A leucine on a helix of the target, a DUF7508 domain-containing protein from Actinomycetota, sits amid the site where a nanobody is modelled. Every structure and binding verdict here comes from calculation, not experiment.

Target sequence: MGIRLDKPWERLDSDSVSSLQAQLGVYQVADGDGNVLSVGYAGARHPFGIRSALEHEIRLHGKKATLFRYEFTSNYRSRWDELLMLHLHDHGQLPDHQRDEEGRVGRLSPN

Starting nanobody: DVQLVESGGGVVQPGGSLRLSCVASGYTSNIVYMGWYRQAPGKEREKVAHILKDGSTGYADSAKGRFTISRDESKNTVYLQMNSLRPEDTAAYYCRALDWSSLRYYWGQGTLVTVSS

The predicted pose of the binder on its target:
Amino acid sequence: MGIRLDKPWERLDSDSVSSLQAQLGVYQVADGDGNVLSVGYAGARHPFGIRSALEHEIRLHGKKATLFRYEFTSNYRSRWDELLMLHLHDHGQLPDHQRDEEGRVGRLSPN
Amino acid sequence: DVQLVESGGGVVQPGGSLRLSCVASGYTSNIVYMGWYRQAPGKEREKVAHILKDGSTGYADSAKGRFTISRDESKNTVYLQMNSLRPEDTAAYYCRALDWSSLRYYWGQGTLVTVSS
Repeated sequence: MGIRLDKPWERLDSDSVSSLQAQLGVYQVADGDGNVLSVGYAGARHPFGIRSALEHEIRLHGKKATLFRYEFTSNYRSRWDELLMLHLHDHGQLPDHQRDEEGRVGRLSPN
Repeated sequence: DVQLVESGGGVVQPGGSLRLSCVASGYTSNIVYMGWYRQAPGKEREKVAHILKDGSTGYADSAKGRFTISRDESKNTVYLQMNSLRPEDTAAYYCRALDWSSLRYYWGQGTLVTVSS
């Protein structure tokens, strides 16, 4: 059984994100009601760690994403995997805006 | 890729029972989630039940107490046992699976359930 990321939400805006330490880790982005929209990570390819990744998330989600929370860890891939599996366990589906490793959002209906 | 085939739909009277089946084939070793959804005429598709690879389950409020999801791992098959059926349960029922390696959902073509006198 994994450990959920249950930290208080912080405002997803440029001021809050720019004040973050530039370290590796994982994060969740949510709407104003606290519904998780995506779970992501910042690894070796992110020049400023979580800060860089969240700056990108602001651009991707537009106005719907208003909250974030994070955890610094060098084990970001395994932690990311764990958080997604916990979300699937808790909600019976992936986050609505969850992207695959190539940045694509999954489909929810048949085609 | 993964293929899902549903079966077991049909016409039953109110209060009756049906057992739906969903057989998964193809690259199924990384399927971590299977679930049932339904869509009634003129309505949006809604979740009914799901089962995870570890055996844990979840149900929509409309299904709790009447429907049971289960799995036969040896046959790559997930079942939905539907009891105490009501006219409101009339819908096309769809199986869905999540492949963890790609983080993609796969859907079946559906099986029709009609509950009427």

Residues are numbered sequentially along each chain, not by an antibody scheme. That leucine is Leu88, and the nanobody's Tyr33 (CDR1), Leu52 (CDR2) and Leu98 (CDR3) all rest against it. Each round makes substitutions in the current lead, the best nanobody so far, and is judged against it.

What does Y105D do in CDR3?

Prediction: The variant is expected to be a far weaker binder, with no reliable docked structure. Tyr105 hydrogen-bonds to the backbone of target Leu94 and packs against target Leu94 and Leu108. Aspartate is short and charged, probably a poor cover for these greasy side chains.

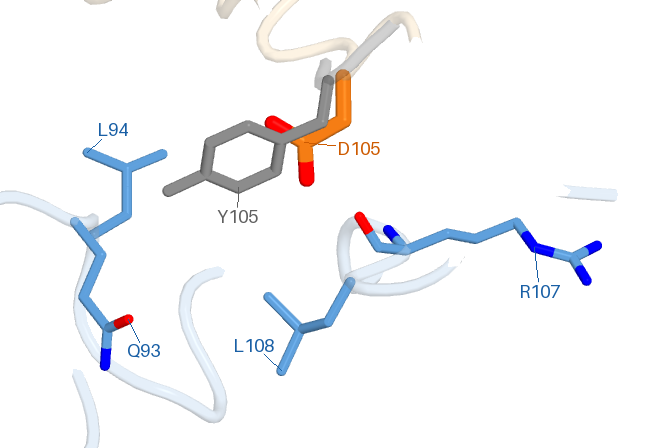
Y105D is overlaid on the earlier pose near target Leu94 and Leu108, with the old side chain gray, the new one orange and target residues blue. Here and below, any dashes link polar atoms that lie close in one sampled model; the description keeps to bonds found in a majority of the models.

How does S56H fare in CDR2?

Prediction: The substitution is predicted to be tolerated, with about the same score. Serine only grazes target His89, whereas histidine packs against it. However, binder Val32 loses target Met85 and binder Arg45 loses target Pro110, which may cancel the gain. The current lead stays.

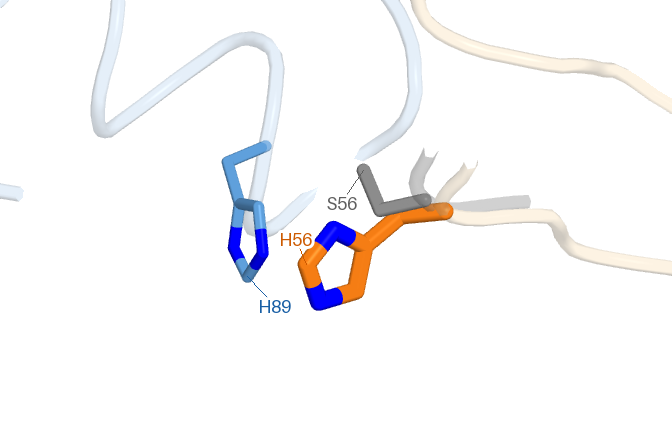
S56H is shown beside target His89.

What happens with L52Y and R104H together?

Prediction: The pair is predicted to destabilize the complex severely, leaving its arrangement uncertain. Leu52 lies against target Leu88 and His89, where tyrosine may be too bulky. Histidine should ease the like-charge encounter between the binder's CDR3 Arg104 and the target's own Arg104, but neither change can be judged separately.

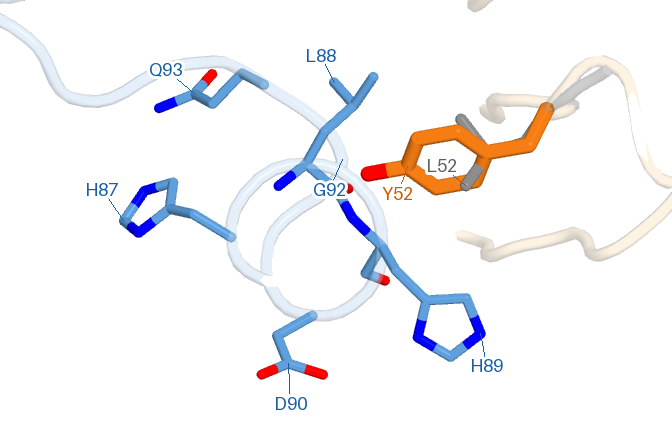
L52Y is overlaid on the earlier pose near target Leu88 and His89.

What about D54R in CDR2 with R104F?

Prediction: This design is far inferior by the score and finds no convincing placement. Binder Asp54 only brushes target His89, and phenylalanine removes the positive charge at binder position 104. The old contacts do not explain so large a loss.

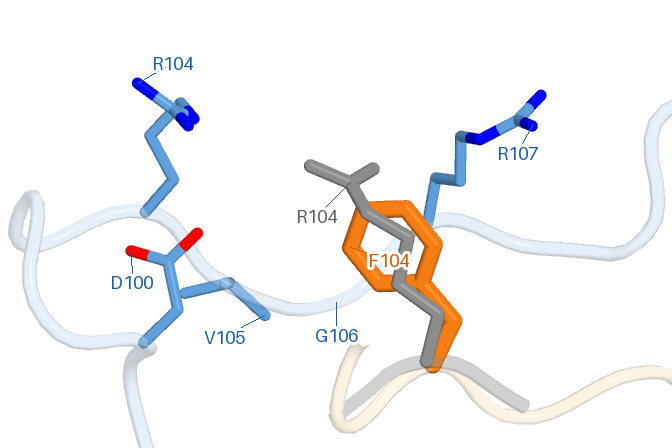
R104F is shown near target Asp100, Arg104 and Arg107.

How do N30S in CDR1 and S102P in CDR3 affect the complex?

Prediction: The variant is predicted to bind more tightly and becomes the current lead. Position 30 makes no lasting contact either way, while position 102 trades a light touch on target Asp100 for light touches on Glu101 and Arg107. Binder Leu103 gains target Leu108, and binder Arg104 packs against target Arg107 despite their like charges. The binder's Val32, Arg45 and Trp100 lose target Met85, Pro110 and Leu94, respectively. Proline restricts backbone motion and may settle CDR3, though neither substitution is tested alone.

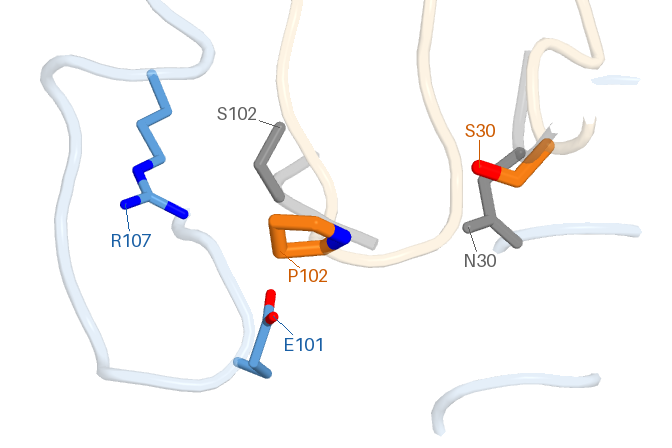
S102P and N30S are shown with target Glu101 and Arg107.

What follows from V32G in CDR1 and L103V in CDR3?

Prediction: Much weaker binding is predicted, without a dependable pose. Val32 only skims target Met85 and Leu88, but Leu103 packs against target Trp80, Leu94, Asp100 and Leu108, and its backbone hydrogen-bonds to target Glu101. Valine may fall short of these partners, and glycine may loosen CDR1.

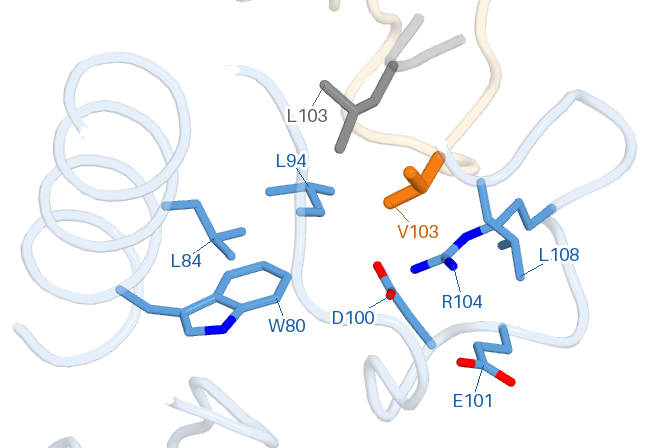
L103V is shown among target Trp80, Leu94, Asp100 and Leu108.

What does L98I change?

Prediction: The complex is predicted to be destabilized. Leucine spans target Leu88 and Leu94, while isoleucine keeps only Leu94. Binder Leu103 and Arg104 also lose target Leu108 and Arg107, and new hydrogen bonds from binder Lys47 and Arg96 to the target backbone do not compensate. Since the two side chains are isomers, shape seems to matter here as well as hydrophobicity.

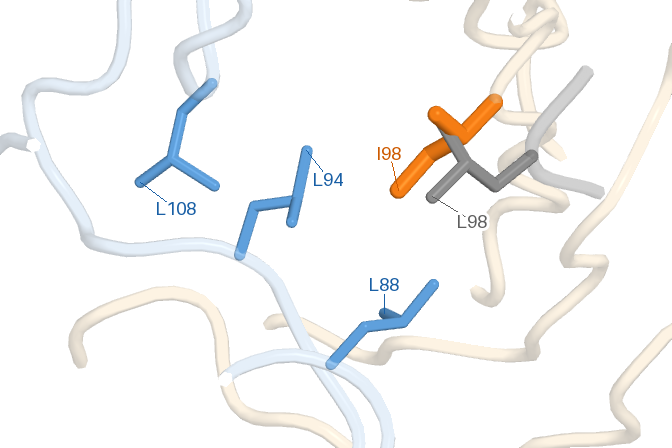
L98I is shown with target Leu88, Leu94 and Leu108.

How does the nanobody respond to Y33F and L52Q?

Prediction: It is expected to be a weaker binder. Phenylalanine keeps tyrosine's packing on target Leu88 and Gly92 but drops the hydrogen bond to the Gly92 backbone. Glutamine replaces leucine's packing on target Leu88 and His89 with a hydrogen bond to the Leu88 backbone, and binder Tyr105 stops packing on target Leu94. Lost nonpolar contact is a plausible cause.

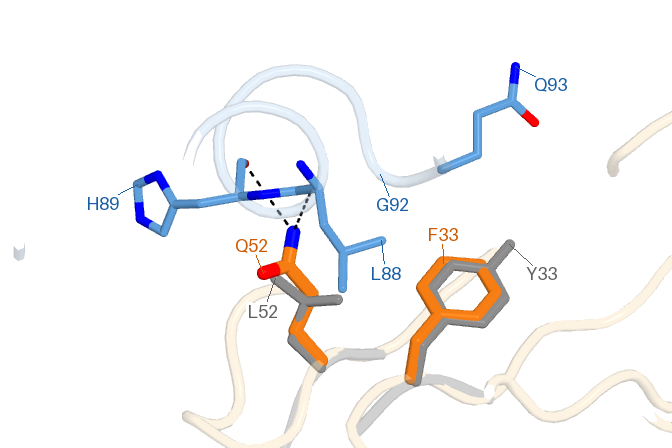
Y33F and L52Q are shown near target Leu88, His89 and Gly92.

What comes of W100V with R104Y, both in CDR3?

Prediction: The combination is predicted to be very damaging. Trp100 covers Asp81, Leu84 and Met85 on the target helix, whereas valine merely grazes target Glu101. Tyr104 has no steady partner to replace arginine's packing on target Arg107. Uncovering the helix probably costs much, though both losses may contribute.

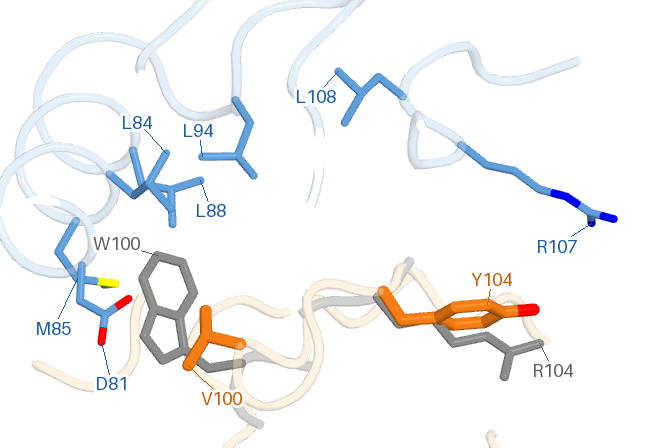
W100V and R104Y are shown with target Asp81, Leu84, Met85 and Arg107.

And L52D by itself?

Prediction: The variant is predicted to bind far more weakly and cannot be placed with confidence. Leucine's contact with target Leu88 and His89 is the one directly at stake. A carboxylate there would likely give up water without finding a good partner.

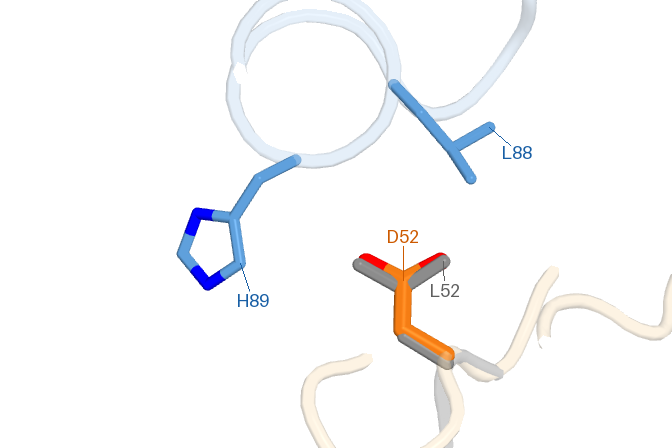
L52D is overlaid on the earlier pose beside target Leu88 and His89.

What is the effect of L103Y and R104W?

Prediction: The pair is far inferior by the score, and no trustworthy pose emerges. Leu103 nestles among target Trp80, Leu94 and Leu108, while binder Arg104 lies along target Arg107. Two adjacent aromatic rings may not fit this stretch.

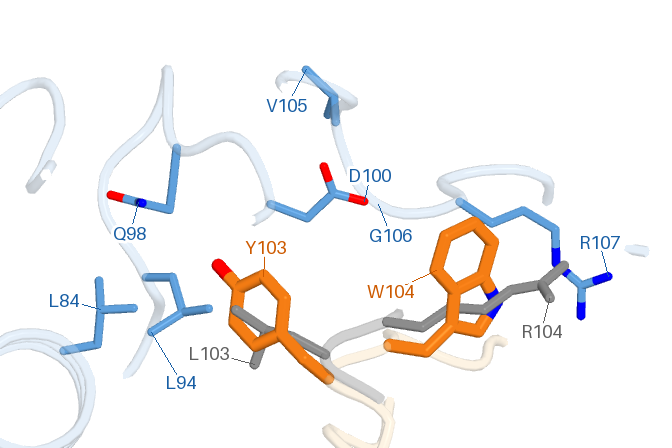
L103Y and R104W are shown near target Leu94, Asp100 and Arg107.

Where do Y33H and L52R take the design?

Prediction: They are predicted to destabilize the complex greatly, leaving the docking unresolved. Both original residues pack on target Leu88. Histidine and especially arginine bring polarity to that nonpolar surface, which may be the trouble.

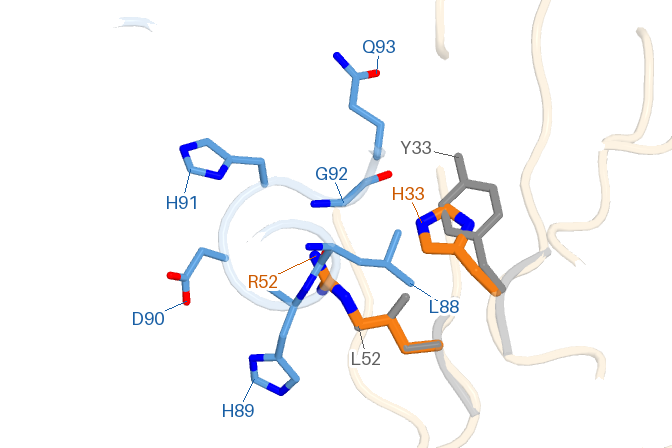
L52R and Y33H are overlaid on the earlier pose near target Leu88, His89 and Gly92.

How do S56T and P102K compare with the current lead?

Prediction: Weaker binding is expected. Threonine, like serine, just brushes target His89, and lysine brushes target Asp100 instead of Glu101 and Arg107. Binder Arg45 and Trp107 gain target Pro110 and Ser109, but the Leu108 and Arg107 contacts that arrived with proline disappear. This supports the inference that proline helps by shaping CDR3.

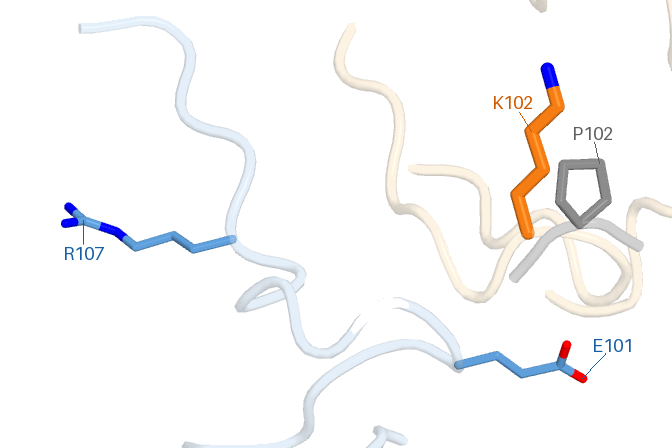
P102K is shown with target Glu101 and Arg107.

What if S56H is paired with L103V?

Prediction: The design is inferior by the score. His56 only grazes target His89. Val103 gives up leucine's packing and backbone hydrogen bond, keeping a faint touch on target Leu94, although binder Val32 regains target Met85. Because S56H alone was neutral in the starting design, the shorter side chain at 103 is the likelier cause.

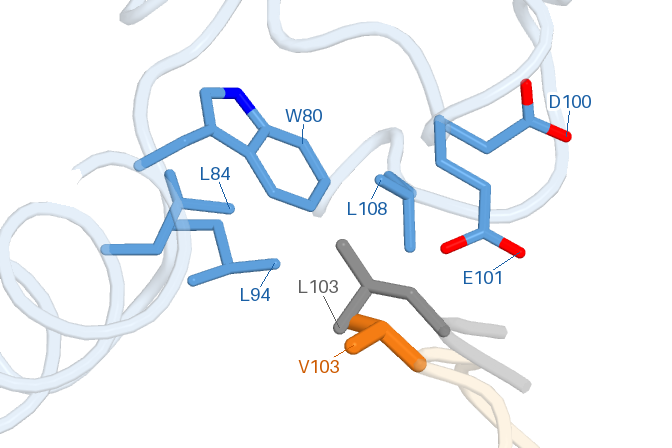
L103V is shown with target Trp80, Leu94, Glu101 and Leu108.

What do Y33S and Y105R do together?

Prediction: They are predicted to be damaging. Serine keeps a hydrogen bond to the target Gly92 backbone but loses tyrosine's packing. Arginine bonds to the target Pro95 backbone, giving up Tyr105's contacts with target Leu94, Arg107 and Leu108. Binder Val32 gains target Leu88, and binder Tyr37 and Arg96 reach target Gln93, apparently too little to replace two aromatic rings.

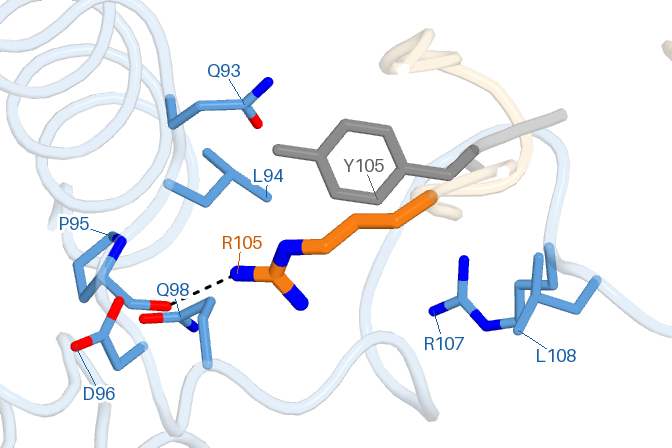
Y105R is shown near target Leu94, Pro95, Arg107 and Leu108.

How does Y33M fare alone?

Prediction: It is predicted to stabilize the complex and joins the current lead. Methionine keeps the packing on target Leu88 but loses both the packing and the hydrogen bond at target Gly92, so that bond appears dispensable. Binder Val32 now packs on Leu88 too. A flexible nonpolar chain may let CDR1 close more snugly around this leucine.

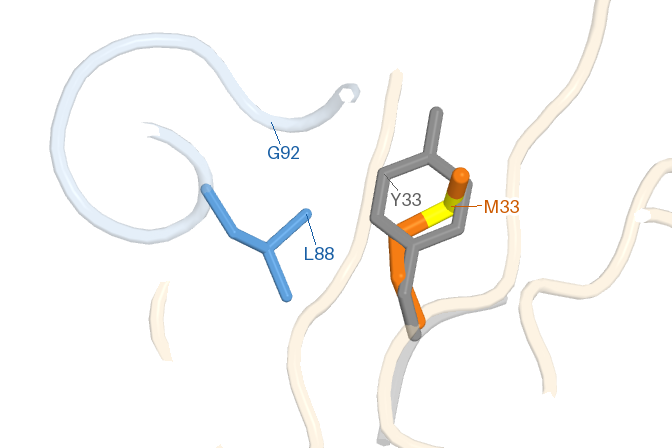
Y33M is shown with target Leu88 and Gly92.

What results from L52Y with W100R?

Prediction: This variant is expected to be a much weaker binder, with no credible pose. Trp100 now hydrogen-bonds to target Asp81 and packs against Asp81, Leu84, Met85 and Leu94. Arginine could pair with the aspartate but would probably cover the rest poorly, and tyrosine again displaces leucine from target Leu88 and His89.

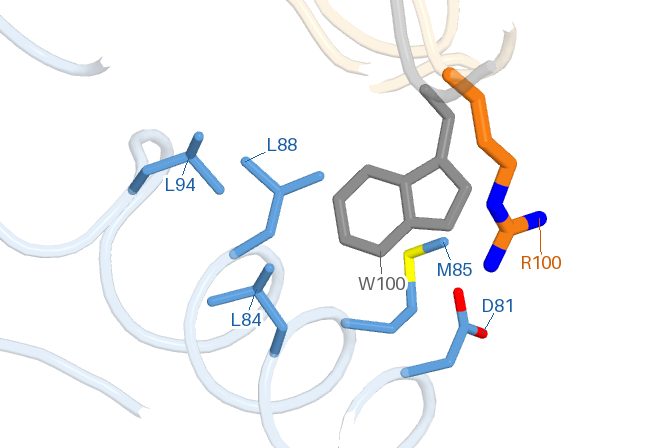
W100R is overlaid on the earlier pose near target Asp81, Leu84, Met85 and Leu94.

What about L98R with L103E?

Prediction: Far weaker binding is predicted, and the pose is undetermined. Leu98 contacts target Leu88 and Leu94, while Leu103 contacts target Trp80. Both substitutions put charges against nonpolar surface, where shedding water is likely to be costly.

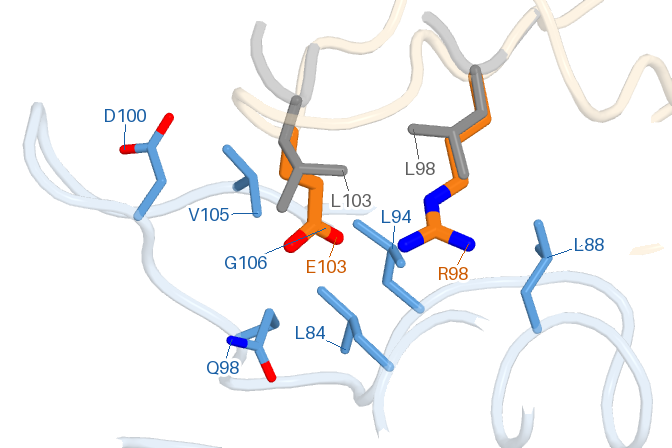
L103E and L98R are overlaid on the earlier pose near target Leu88, Leu94 and Asp100.

The best design carries N30S, Y33M and S102P. It is far superior to the start by the score, and its interface is modelled with confidence.

Final nanobody: DVQLVESGGGVVQPGGSLRLSCVASGYTSSIVMMGWYRQAPGKEREKVAHILKDGSTGYADSAKGRFTISRDESKNTVYLQMNSLRPEDTAAYYCRALDWSPLRYYWGQGTLVTVSS

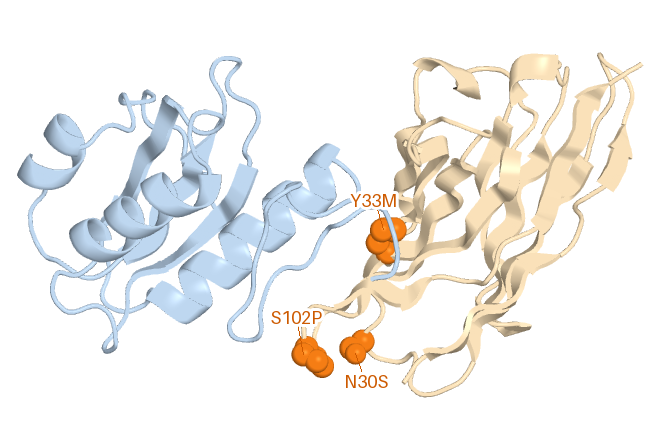
The final complex is shown with the target pale blue, the binder pale orange and the side chains changed from the start as orange spheres.

The predictions favor nonpolar side chains around target Leu88: valine at binder position 32, methionine at 33, and leucines at 52 and 98. In CDR3 they favor tryptophan at 100 across the helix, leucine at 103 against target Trp80, and tyrosine at 105 to pack on target Leu94 and bond to its backbone, probably helped by proline at 102. Framework Tyr37, Arg45 and Trp107 add cover for target Leu108.

The predictions disfavor charge at binder positions 52 and 105, isoleucine at 98, and probably smaller side chains at 100 and 103. Every design replacing binder Arg104 scores far lower, though always alongside another substitution, so its nearness to a like charge is not reason enough to remove it.